An arginine set among hydrophobic side chains was the most distinctive residue of this site on the target, a GGDEF domain-containing protein from Betaproteobacteria. All structures and outcomes described here were computed, and none was measured experimentally.

The target sequence was: MSDDDFAALVARLDPLRKQRAPSEFGAIPASIGFLESTLAGDLPDEDRHLVYTLLVSECSKARNDALHVDMLRRRVRDFPADPMSHAGLAFRLALIEPRSRAEALRIAKKSMTLAKNQDRLVRYCATNLARIAMMLDDYQALRTALLQLVEDAGRERAEDTGYEFDFVDRIDPSRCGAELLARYRALS

The 68-residue minibinder started as: EEEEESRKILDELLYGFAFLIQFLDELSRRFSDDDDGSSLDIIDRMYDVLWFYFLRFFYFYYFFFRRR

Computed backbone of the complex, before any changes:
Amino acid sequence: MSDDDFAALVARLDPLRKQRAPSEFGAIPASIGFLESTLAGDLPDEDRHLVYTLLVSECSKARNDALHVDMLRRRVRDFPADPMSHAGLAFRLALIEPRSRAEALRIAKKSMTLAKNQDRLVRYCATNLARIAMMLDDYQALRTALLQLVEDAGRERAEDTGYEFDFVDRIDPSRCGAELLARYRALS
Amino acid sequence: EEEEESRKILDELLYGFAFLIQFLDELSRRFSDDDDGSSLDIIDRMYDVLWFYFLRFFYFYYFFFRRR
């Protein structure tokens, strides 16, 4: 994407984002329609990643779960080896529907496997799995994620952003393993 | 080497933006059942603020690094 193309994208997108999102059934915000048409164009992969990120965040703001999941599944199909794309889909599935629990966990674990195989985004994907596990009250998945974070501690990676959780104090040590939890807390 | 650092910065901006959007999604869902429009209005404003600053920072670094 050229400098002019990106500037045009931002100039077109900004006023569309400021339009009031309709609550009418079936209505799609203009910003989402514009970003979808941009994706239909011929874009390099890095530009497609950016446009997908913008599109998915507009779906968040619109609170349109069906469209949000559809866009995230499309992103995974376009980038099947990308750990971030899988992590995002897993998080959304865990957030919106208890019936999606098994799928969310499967995809979150896949994101962590992809990250480990590429030595990239391991902390990001493990953090995502831990967050999903807490949402679903799945302490086996939580233990898996925390073990990965503890084992990964002190490793330097060029592209690995880890984020702290607010819910660490809500973890039941008897279900997670008090020793593992103590090791994780010692990392901060 | 400078191109590698530039890419790293852009990736970190992208991943951080996605993480913060997920945080707002969690808050939005938490408050959607409370019938309190004021909390959702604040969250909507936070989406707009986050989006505005992300686009300005990403635009700056994207053009800066592409021109060099």

That arginine, target R92, formed a salt bridge with D25 on binder helix 1, which also placed L14, F17 and I21 along target T53 and S57. Helix 2 paired D44 and D48 with basic target residues and laid hydrophobic side chains against target F6, L50 and L54. Each variant was built on and compared with the reference, meaning the best design at that point.

E12K appeared to have no effect on predicted binding. On helix 1, the glutamate only grazed target T161, and the lysine only grazed A158 and T161. A position this peripheral probably had little preference for either charge. The starting design remained the reference.

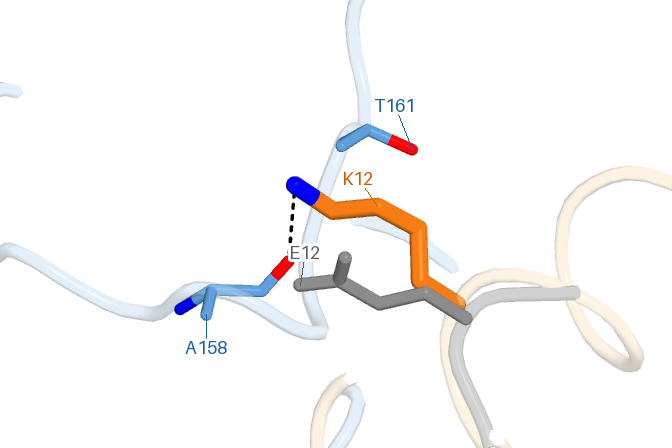
E12K is shown near target A158 and T161, with the old side chain gray, the new one orange and target residues blue. Only one of the repeated predictions is pictured each time, with dashes for its possible hydrogen bonds; the text counts only contacts that most of the models share.

E12K/F19N, when placed in the reference, seemed inconsequential for modelled binding. K12 now rested against target A158 and E159. Further along helix 1, F19 had packed against target R131 and Y163; the asparagine kept Y163, added Y124 and hydrogen-bonded to R131. Binder E26 lost its salt bridge to that arginine, so gains and losses may have cancelled. The pair was not kept.

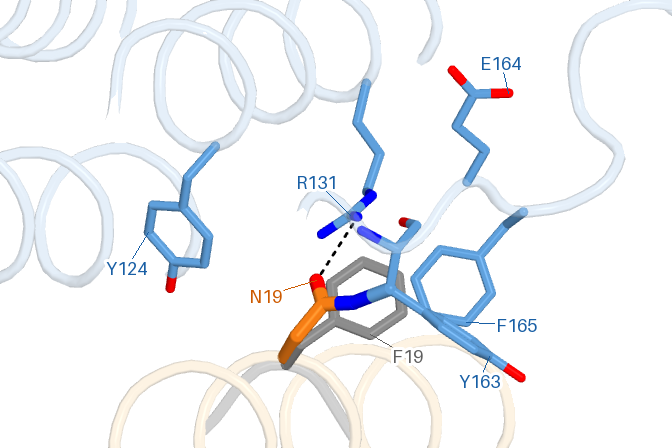
F19N is shown with target Y124, R131, Y163, E164 and F165.

In the W51H variant, the binder's predicted hold on the target was stronger. The helix 2 tryptophan had lain across target L13, R17, L54, S57 and E58. Histidine gave up the leucines but hydrogen-bonded to R17, S57 and E58, suggesting that a smaller, polar ring suited this partly charged patch. Elsewhere, binder R56 gained a salt bridge to target D14, while binder Y62 lost its hydrogen bond to target D47. This variant became the reference.

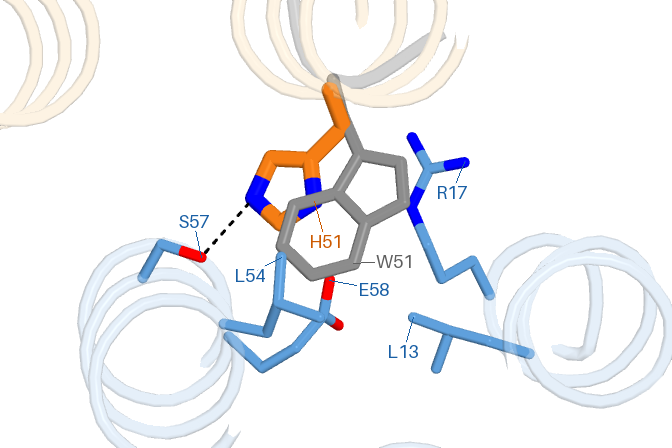
W51H is shown among target L13, R17, L54, S57 and E58.

Introducing R29Y left the computed affinity about unchanged. R29, on helix 1, had formed a salt bridge with target D65, hydrogen-bonded to the L95 backbone and touched L95 and I96, but it also sat near the like charge of target R92. Tyrosine retained only the L95 packing. Relief from repulsion may have offset the lost contacts, and the reference kept its arginine.

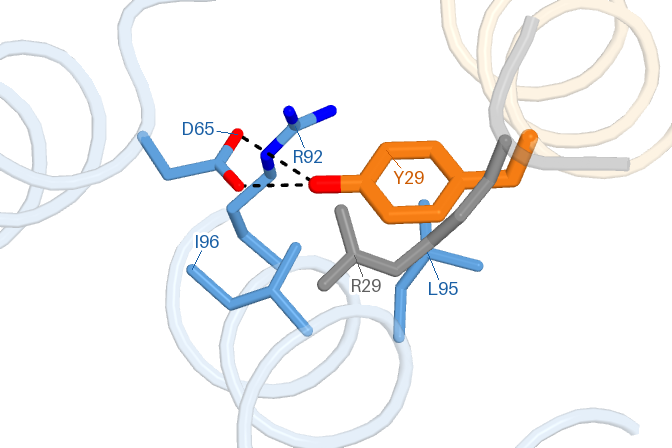
R29Y is shown beside target D65, R92, L95 and I96.

Against the reference, I21L was predicted to make a poorer binder. Both isomers contacted target S57 from helix 1, but with leucine, binder H51 lost its contacts with S57 and its packing against target E58. Moving the side-chain branch may have disturbed the spot where both helices met the target. New contacts appeared too, including a salt bridge from binder D11 to target R120, so that explanation was only partial. I21 stayed.

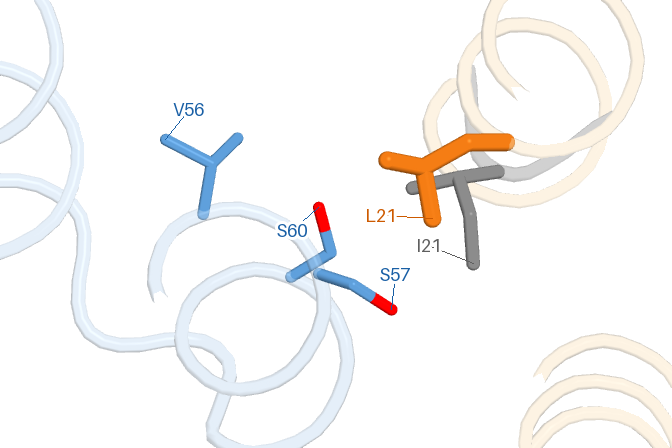
I21L is shown with target V56, S57 and S60.

D25V appeared to impair predicted binding severely. The helix 1 aspartate had hydrogen-bonded to target S60 and paired with target R92. Valine can make neither interaction, and the variant could not be placed reliably on the target. The carboxylate was therefore probably an anchor, and it was retained.

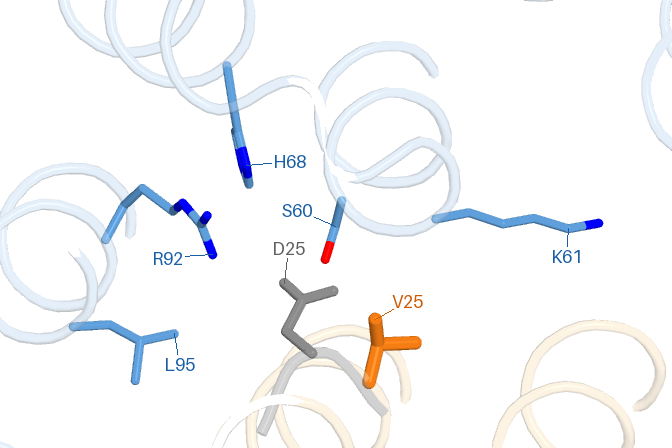
D25V is shown with target S60, K61, H68, R92 and L95.

F58P seemed highly unfavorable to modelled binding. The phenylalanine had covered target F6 and L50, whereas the proline variant had no dependable bound arrangement. Proline removed the aromatic surface and, lacking a backbone amide hydrogen, probably distorted helix 2 as well. The two effects could not be separated, and the edit was dropped.

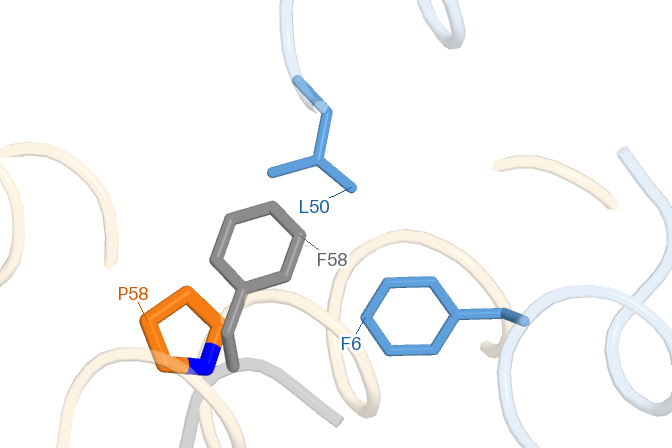
F58P is shown by target F6 and L50, with the variant laid onto the earlier design's pose.

In the A18P variant, the expected hold on the target was much weaker. Alanine had only brushed target M84 and Y124, and proline actually packed against Y124, as did binder F19. The contacts did not explain the drop; strain from a proline in the middle of helix 1 was a plausible cause. The reference was unchanged.

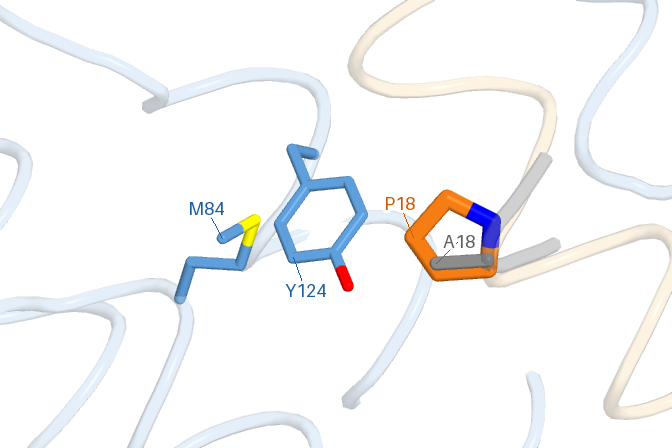
A18P is shown next to target M84 and Y124.

Introducing L14F/F17S sharply decreased the predicted affinity. On helix 1, L14 had contacted target T53 and M84, and F17 had lain over T53 and S57. No convincing complex emerged after the edits. Serine may have left too little surface at position 17, or phenylalanine may have fitted poorly at 14, but neither was tested alone. Both were discarded.

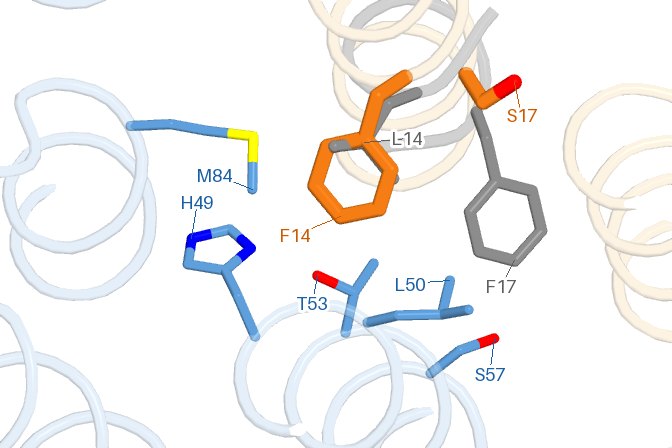
L14F/F17S is shown with target H49, L50, T53, S57 and M84.

Q22N/F58Y was predicted to make a better binder than the reference. The shorter amide on helix 1 still met target F91, and the tyrosine on helix 2 still covered target F6 and L50. Binder L14 gained packing against target L50, and binder D25 against target R92, while binder H51 lost its hydrogen bonds to target S57 and E58. These conservative edits may have let the helices settle differently, though neither could be credited separately. Both were carried forward.

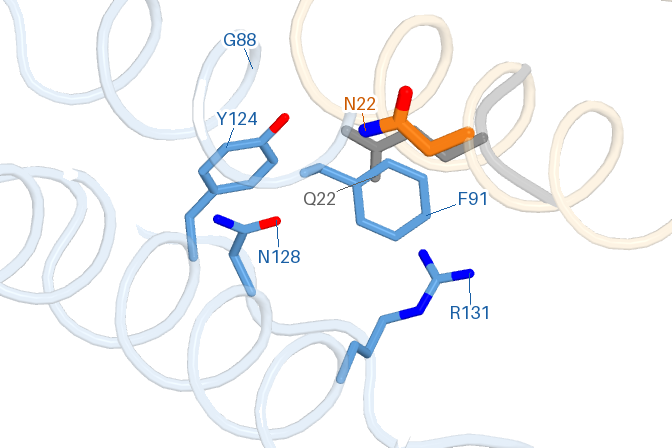
Q22N is shown among target G88, F91, Y124, N128 and R131.

G16P appeared to impair computed binding. Glycine had made no lasting target contact, and proline only skimmed target Y163. Its neighbors suffered, however: binder L14 lost target L50, and binder Y15 lost its packing against target M84 and its hydrogen bond to R120. That pattern suggested a local distortion of helix 1, and the edit was not kept.

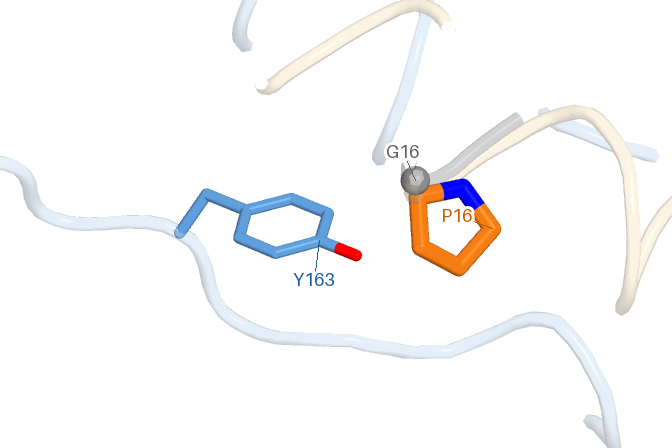
G16P is shown near target Y163.

L14Y, when placed in the reference, seemed favorable to predicted binding. Leucine had touched target L50 and T53; tyrosine kept these and also reached H49 and M84. The larger ring probably filled this partly polar surface more completely. Nearby on helix 1, L10 gained contact with target E46, although binder Y15 lost its contacts with target M84, R120 and L121, and binder R7 approached the like charge of R120. This variant became the reference.

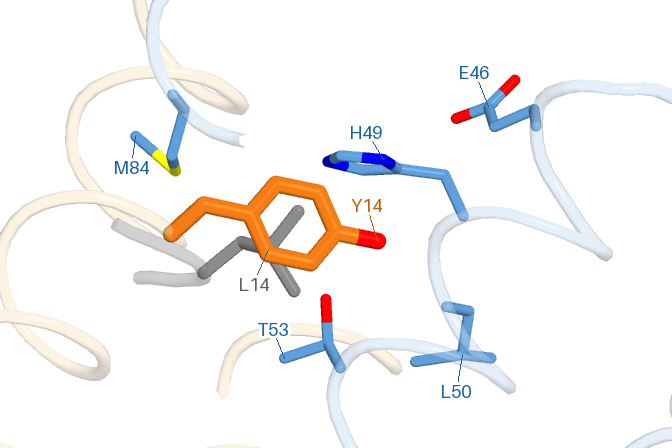
L14Y is shown with target E46, H49, L50, T53 and M84.

In the G16T/A18F/F19N variant, the modelled hold on the target was stronger. All three edits lay on helix 1. Where A18 had hardly reached target Y124, phenylalanine packed against T53, V56 and M84. N19 kept target Y163 and exchanged R131 for Y124, while T16, like the glycine, had no steady partner. Binder Y15 regained target L121, and binder H51 lost its hydrogen bond to target R17. New hydrophobic packing at position 18 was a plausible contributor, as was a helix stiffened by replacing glycine, but no variant isolated either. All three edits entered the reference.

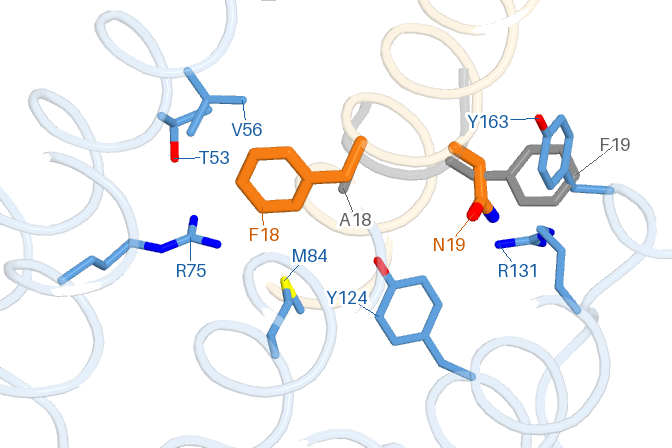
A18F and F19N are shown with target T53, V56, R75, M84, Y124, R131 and Y163.

Introducing Y47L greatly decreased the expected affinity. The helix 2 tyrosine had rested on target S60 and K61, next to the polar contacts made by binder D25 and D48. With leucine, the binder's position on the target became uncertain. A flat ring can lie along a lysine's aliphatic stem, and the shorter, branched leucine probably could not substitute. Y47 was retained.

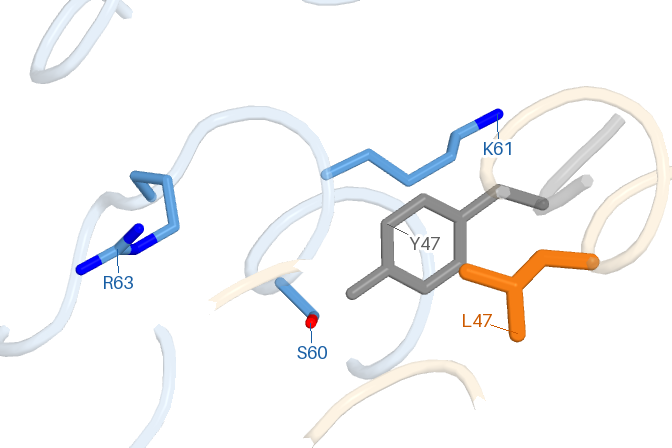
Y47L is shown beside target S60, K61 and R63.

N22E was predicted to leave the binder about as good as the reference. Glutamate preserved the helix 1 contact with target F91 and added a salt bridge to target R131. The cost of stripping water from the charges may have cancelled their attraction. The reference kept N22.

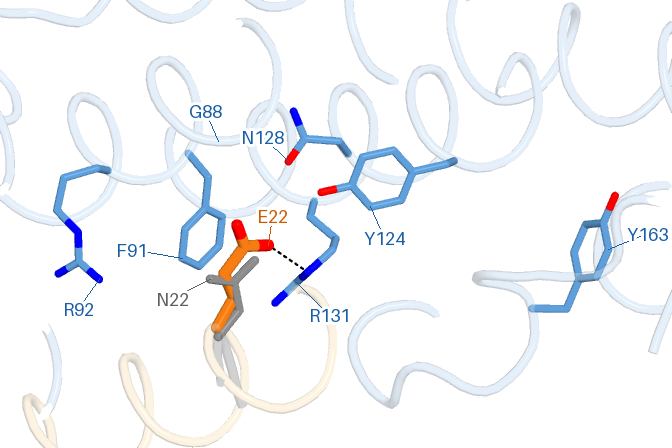
N22E is shown among target residues including F91, R92, N128 and R131.

The best design overall carried L14Y/G16T/A18F/F19N/Q22N/W51H/F58Y. It had a confidently modelled interface and was predicted to bind far better than the start.

Its sequence was: EEEEESRKILDELYYTFFNLINFLDELSRRFSDDDDGSSLDIIDRMYDVLHFYFLRFYYFYYFFFRRR

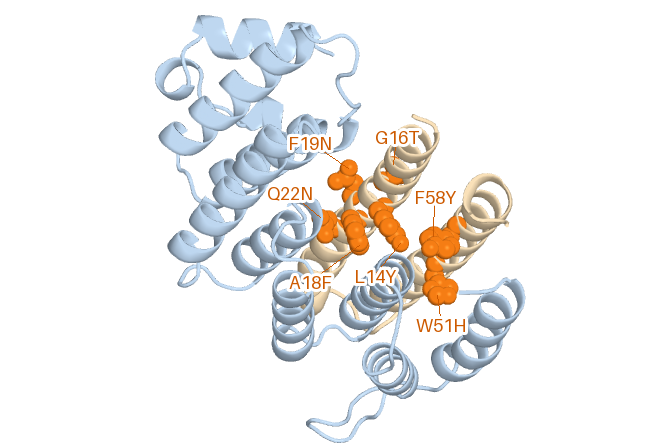
The whole final complex is shown with the target pale blue, the binder pale orange and side chains that differ from the start as orange spheres.

For this target, the predictions favored a polar anchor with aromatic packing around it. Binder D25, facing target S60 and R92, and binder Y47, lying on target S60 and K61, were both very costly to replace with aliphatic residues. On helix 1, the preferred design spread Y14, F17 and F18 around target T53, kept isoleucine at 21 against target S57, and had small amides at 19 and 22. The evidence for positions 17, 18 and 19 and for shortening 22 came from combined edits. On helix 2, the predictions favored histidine over tryptophan at 51, although its hydrogen bonds did not persist, and an aromatic ring at 58 over target F6 and L50. Binder D44 and D48 kept their salt bridges but were never edited.

The predictions argued against proline in either helix, even at a position with little target contact, and against combining L14F with loss of the ring at 17. Changing the charge at binder positions 12, 22 or 29 brought no predicted advantage, even when it created a new salt bridge.